The site on this target, a helix-turn-helix transcriptional regulator from Actinomycetota, posed a problem of mixed chemistry. Its helices presented the acids E17, E21 and D69 and the basic R22 alongside the hydrophobic L18 and L63, so a binder had to cover nonpolar surface without stranding a charge. All structures and binding outcomes here were computed predictions, and none was measured.

Target sequence: MPEVQADAHRVLCHIDELLAERGMTQTELAQRMGLSLVNLSILKNNRARAIRFSTLTALCDALQCQPGDLFSVRSGATTVHAPDGQP

The starting binder was a nanobody, numbered sequentially along its chain: QVQLQESGGGLVQSGGSLRLSCAASRNISSFWLTGWYRQAPGNQRELVASISSYGGIYYVDSVKGRFTISRDIAENTVYLQMNSLNPEDTAVYYCKGIIIYDVIVNYYWGKGTQVTVSS

The predicted pose of the binder on its target:
Amino acid sequence: MPEVQADAHRVLCHIDELLAERGMTQTELAQRMGLSLVNLSILKNNRARAIRFSTLTALCDALQCQPGDLFSVRSGATTVHAPDGQP
Amino acid sequence: QVQLQESGGGLVQSGGSLRLSCAASRNISSFWLTGWYRQAPGNQRELVASISSYGGIYYVDSVKGRFTISRDIAENTVYLQMNSLNPEDTAVYYCKGIIIYDVIVNYYWGKGTQVTVSS
């Protein structure tokens, strides 16, 4: 089956970093949110095309964060370094 | 080079208060997350509190209502106000910073500051 590339996006999801910092598993987060593990995995792996604001609210409540902590937009440049990674 | 420097630890009696400071060598608004961890002898390092770049605040249950994390962007400093201290809070407290840039994640730790709560 052909793979469609027209919907590629540059939004990065940081849920895994927050889970690690909270000591929370993906299963625990899904349970707190009432979200399926499949839908959570799609979001975590940058595959979602959209997020409902109700889902966004539930995420922020469960992870005790703000929407801007969950997502960033990757630059269009081919090589990226952390801002403070310069010697 | 990113550096984090803790201060404000010491010896305090049970029921007392301390304020820890973590000074950063760069603009703290560039950190995706900053936070405080602690390690008592024989234990693993555990999260105490964190504050994100967008102001999301998290506390571990054992410190809720007693500890307050805050930051002062102008002073490049993150604070942990610790009230109603008890001997179980005795530990080395570490400042941690996380910087995320695109797909790159970097972790930074301070050297730690000792907090000792006497009964």

In the starting model, the binder's W32 in CDR1 lay against target H14, E17 and L18. CDR2 met the stretch from Q64 to D69, framework Y37 and CDR3 K96 engaged E21, and the CDR3 tip reached L12, R74 and S75. Mutations below are always in the binder, and the residues they touched are the target's unless stated otherwise. Each mutant was compared with its parent, the best design up to that point.

The first mutant combined G55→Y in CDR2, where glycine grazed Q66, with I100→K in CDR3, where isoleucine rested on H14. Predicted binding diminished. K100 hydrogen-bonded to H14 and formed a salt bridge with E17, but Y55 added no real contact, and the binder's Y54 lost its backbone hydrogen bond to D69. Either a distorted CDR2 turn or the cost of desolvating lysine could have outweighed the gains.

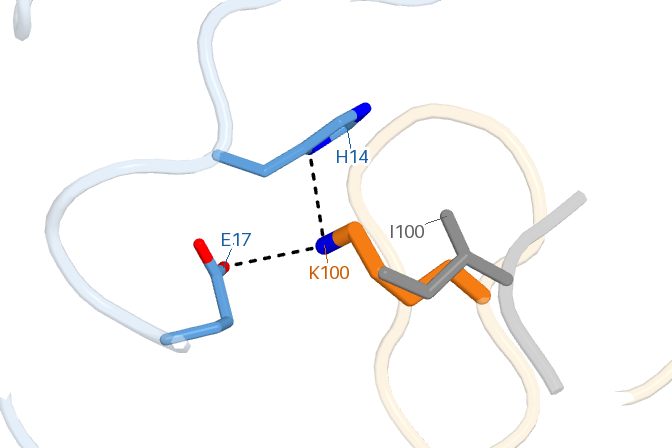
I100→K beside H14 and E17, with the old side chain gray, the new one orange and target residues blue. Each close-up shows one of several predicted models, with close polar atoms joined by dashes; a bond that most other predictions lack is treated as absent in the text.

D102→P and Y108→D both lay in CDR3. D102 had leaned on R74 and hydrogen-bonded to S75, while Y108 had no persistent partner. Against the parent, the pair was predicted to bind more weakly. Neither new residue held a contact, and the pose shifted, with binder Y101 settling on L12, S72 and R74 as V103 left L12. Proline cannot reproduce aspartate's hydrogen bonds, a plausible cause, though the mutations were not separated.

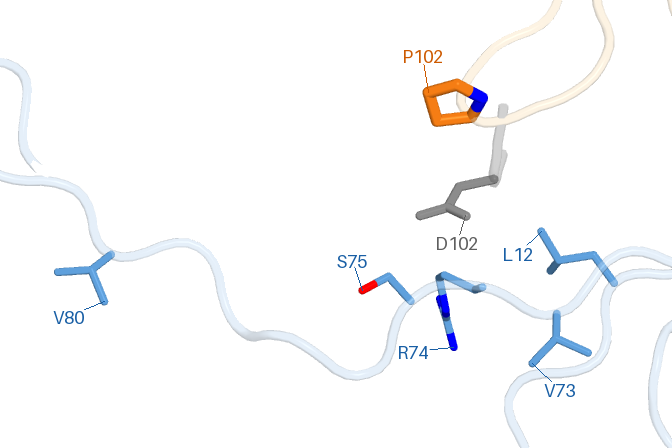
D102→P with target L12, R74 and S75.

G56→A changed a CDR2 glycine that skimmed Q64, C65, Q66 and D69, and V103→P replaced a CDR3 valine resting on L12. Together they neither helped nor hurt computed binding. A56 met C65, and binder D102 picked up L12 and S72, but P103 hardly reached L12 and backbone hydrogen bonds to D69 and S75 disappeared. Gains and losses apparently cancelled, and the parent was kept.

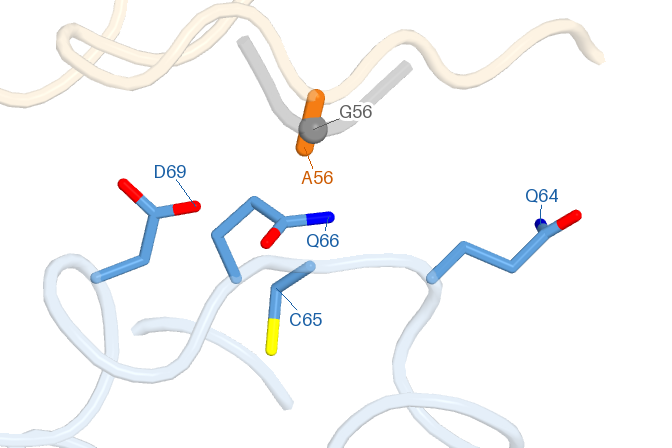
G56→A near target Q64, C65, Q66 and D69.

I100→N, on its own, replaced the isoleucine lying on H14. Bearing this substitution, the binder was predicted to bind less strongly. Asparagine stayed against H14 and added a hydrogen bond to it. As with lysine, a new polar contact brought no benefit, suggesting that this spot preferred nonpolar cover.

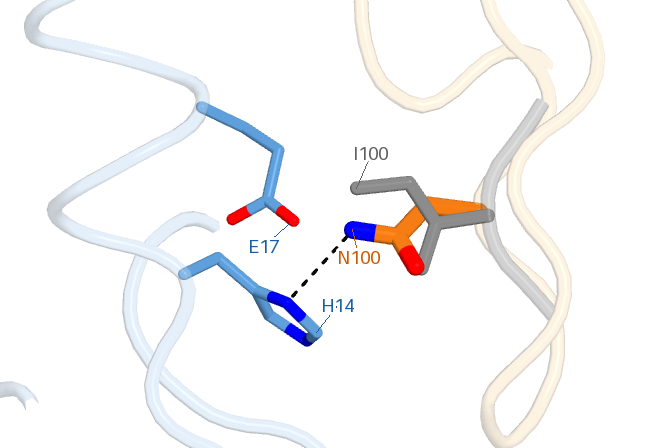
I100→N beside target H14 and E17.

S50→A removed the hydroxyl from a CDR2 serine that only brushed R22. The mutation was expected to lower affinity. Alanine made no lasting contact, although so faint a loss hardly explained the result.

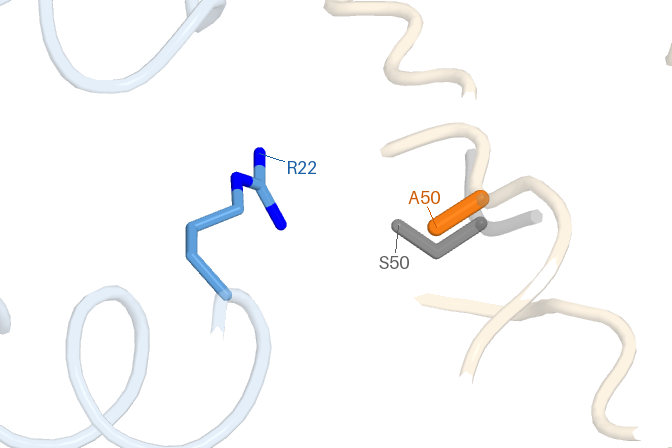
S50→A near target R22.

The next mutant, S50→Y, put an aromatic ring at that same position near R22. Predicted binding was enhanced, and this became the parent. The pose shifted, with Y50 lying against L18 and R22 and hydrogen-bonding to the L63 backbone. The ring probably filled space that serine and alanine left empty, covering both the leucine and the arginine's long side chain.

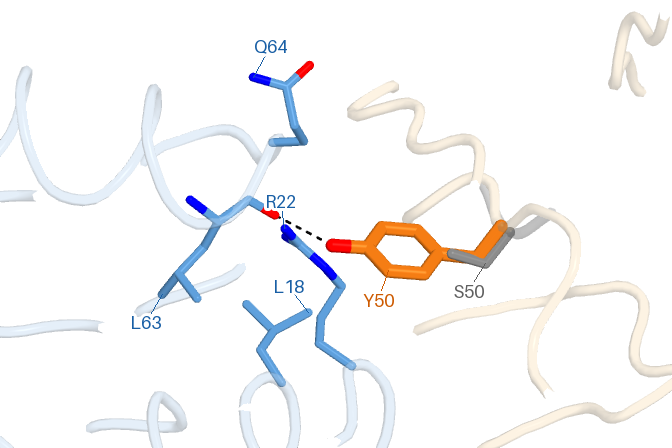
S50→Y among target L18, R22, L63 and Q64.

Y54→L was paired with I100→V. In CDR2, Y54 had covered Q66, G68 and D69 and made a backbone hydrogen bond to D69, while I100 now touched both H14 and E17. Relative to the parent, modelled binding was far weaker. No reliable pose emerged, so the contacts could not show which mutation was responsible.

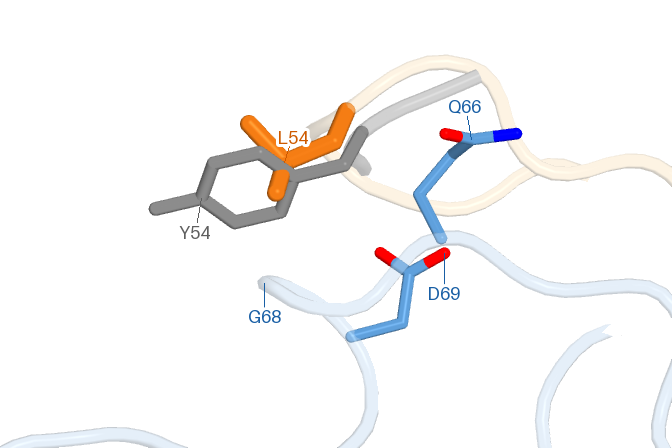
Y54→L with target Q66, G68 and D69.

Y54→I then changed that tyrosine alone. It hurt predicted binding severely, again leaving the pose uncertain. Losing the tyrosine was therefore a sufficient explanation for the leucine mutant too. A flat ring can lie closely over the backbone exposed at a glycine such as G68, which branched aliphatic side chains presumably could not match.

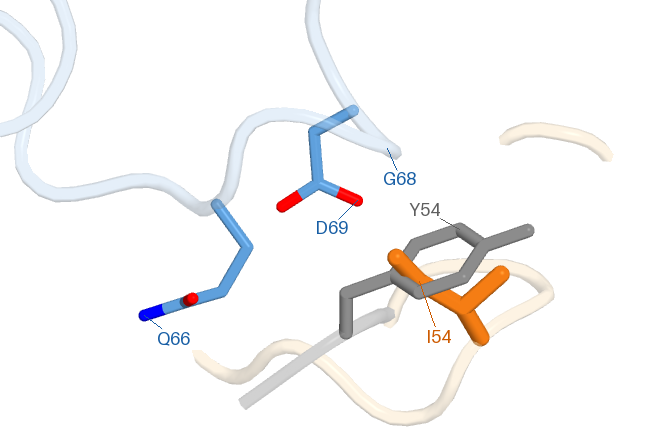
Y54→I with target Q66, G68 and D69.

Y58→R replaced a CDR2 ring lying on R22 and Q64, and I98→T replaced a CDR3 side chain lying on E21. With both, the binder was predicted to bind far less strongly and could not be placed with confidence. Arginine may have been repelled by R22, or threonine may have removed useful hydrophobic bulk.

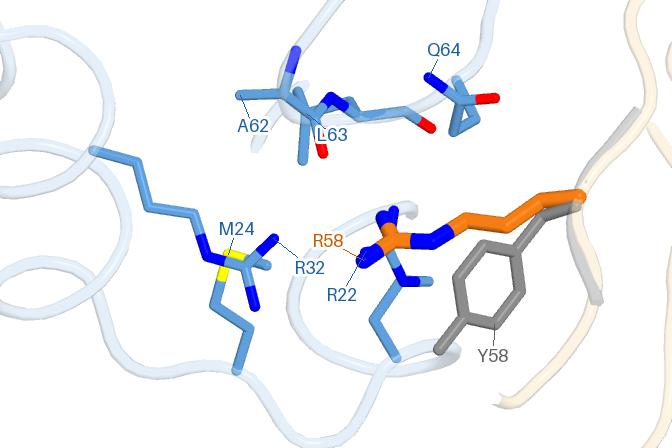
Y58→R overlaid on the parent's pose, near target R22, L63 and Q64.

V103→T and Y107→R altered CDR3, where valine sat on L12 and tyrosine scarcely reached E21. The pair was expected to raise affinity and was carried forward. T103, similar in shape to valine, kept the L12 contact, while R107 formed a salt bridge with E21. Added positive charge facing this acidic helix was the likelier reason, though neither mutation was tested alone.

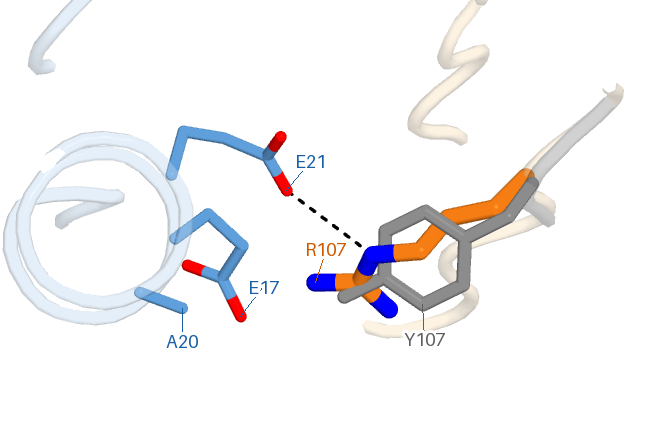
Y107→R beside target E17, A20 and E21.

Another mutant carried Y50→F and R107→K, at the ring that touched L18, R22 and the L63 backbone and the arginine paired with E21. Predicted binding was preserved, and the parent stayed. F50 kept L18 and R22 without the hydrogen bond, and K107 kept the salt bridge. The ring and the charge seemed to matter more than the hydroxyl or the choice of cation.

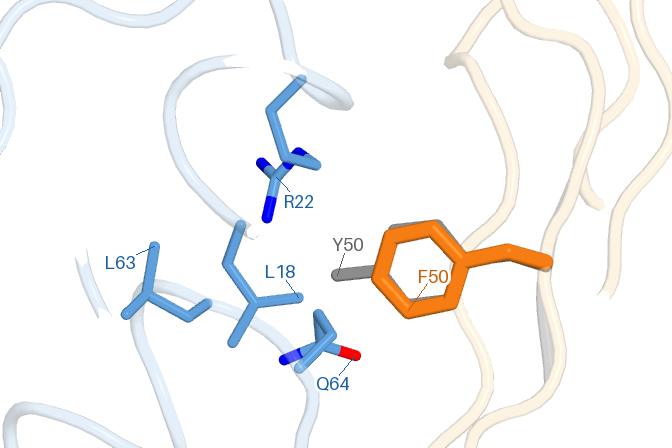
Y50→F among target L18, R22, L63 and Q64.

Y50→S restored the original serine in place of that ring, alongside I57→T at a CDR2 residue just brushing Q64. Against the parent, computed binding was weaker. T57 still only brushed Q64, but S50 gave up L18 and L63 and barely reached R22. Binder L47 also left R22, and Y54 lost its bond to D69, although L33 gained E21. The result fitted the earlier benefit of a ring at position 50.

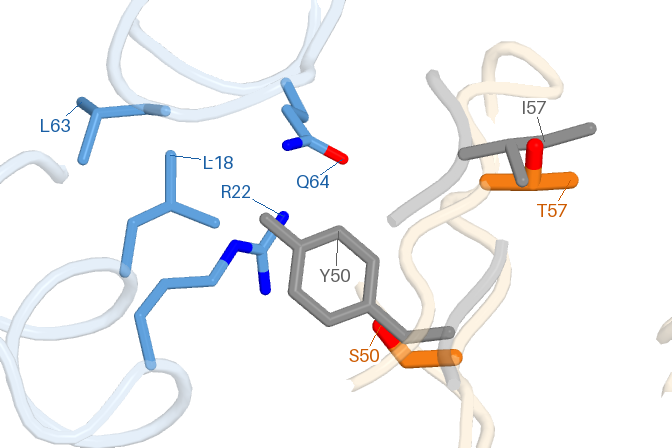
Y50→S and I57→T near target L18, R22, L63 and Q64.

S52→L and S53→K changed neighbouring CDR2 serines, the first hydrogen-bonded to D69 and the second only grazing it. They helped predicted binding and entered the parent. L52 nestled against L18, C65 and D69, and the backbones of K53 and binder G56 hydrogen-bonded to D69. Binder L33 gained E21, while Y50 lost its L63 bond and Y54 left Q66. Leucine probably filled a hydrophobic gap as the loop backbone took over from serine in satisfying D69, but the credit belonged to the pair.

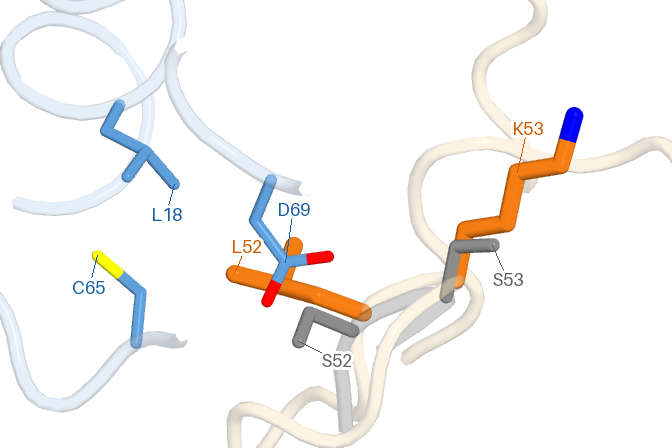
S52→L and S53→K beside target L18, C65 and D69.

W32→Y changed the CDR1 tryptophan that spanned H14, E17 and L18 and bonded to the D69 backbone, while Y58→Q changed the ring on R22 and Q64. So substituted, the binder was predicted to bind less strongly. Y32 kept most of those partners and pressed on D69 but lost E17, and Q58 retained only R22. Binder Y50 traded L18 for E21, and R107 gained a salt bridge with E17. Reduced aromatic surface at either position could have been the cause.

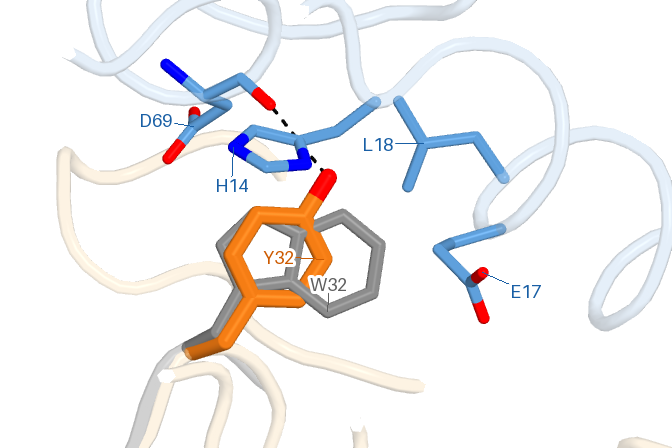
W32→Y with target H14, E17, L18 and D69.

L52→H replaced the leucine against L18, C65 and D69, and K96→Y replaced the lysine salt-bridged to E21. The combination was expected to lower affinity sharply. H52 hydrogen-bonded to R22 and kept D69 but left L18 and C65, and binder Y50 also slipped off L18. Y96 touched and hydrogen-bonded to E21, without a charge to offer. Uncovering L18 and losing the ion pair probably both cost something, which a new salt bridge from binder R26 to D84 did not offset.

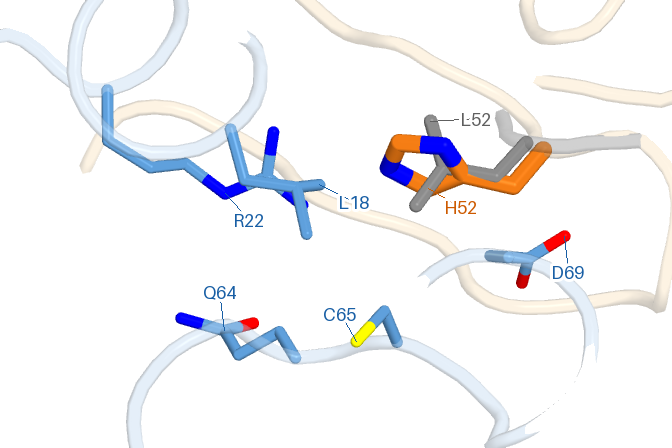
L52→H among target L18, R22, C65 and D69.

The mutant Y58→F removed just the hydroxyl from the ring on R22 and Q64. Predicted binding was essentially preserved, and the parent was retained. F58 kept both contacts, suggesting that the ring did the work here.

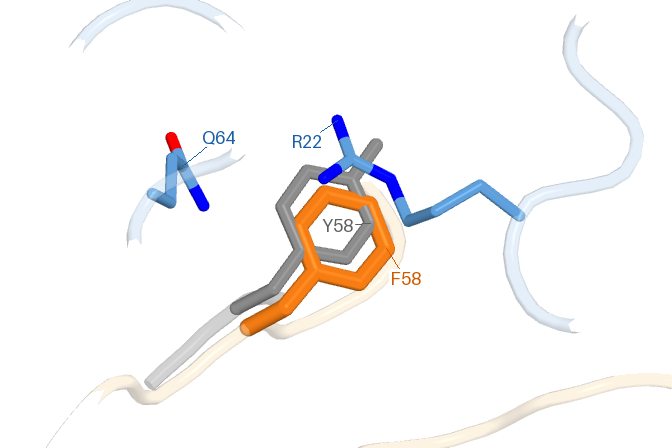
Y58→F beside target R22 and Q64.

The best design carried S50→Y, S52→L, S53→K, V103→T and Y107→R. It had a confidently modelled interface and was predicted to bind far better than the start.

Final sequence: QVQLQESGGGLVQSGGSLRLSCAASRNISSFWLTGWYRQAPGNQRELVAYILKYGGIYYVDSVKGRFTISRDIAENTVYLQMNSLNPEDTAVYYCKGIIIYDTIVNRYWGKGTQVTVSS

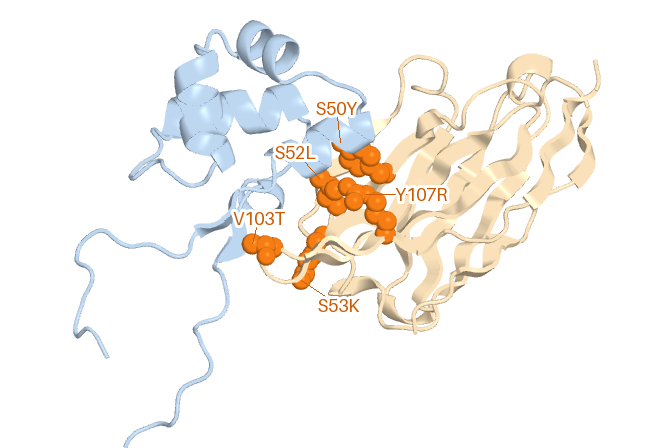
The final complex, with the target pale blue, the binder pale orange and side chains that differ from the start as orange spheres.

Overall, the predictions favored hydrophobic cover over target L18, with an aromatic ring at binder position 50, leucine at 52 and tryptophan retained at 32. They favored tyrosine at 54 over G68, either tyrosine or phenylalanine at 58 against R22 and Q64, and isoleucine at 100 on H14. The best models met the target's acids with CDR2 backbone hydrogen bonds to D69 and with positive charge facing E21, from K96 and from arginine or lysine at 107. They also kept D102 bonded to S75.

The clearest things to avoid were an aliphatic residue at 54, a small one at 50 and a polar one at 100. Paired mutants also argued, less directly, against removing the ring at 58, the leucine at 52 or the charge at 96. In these predictions, an extra hydrogen bond did not make up for lost hydrophobic packing.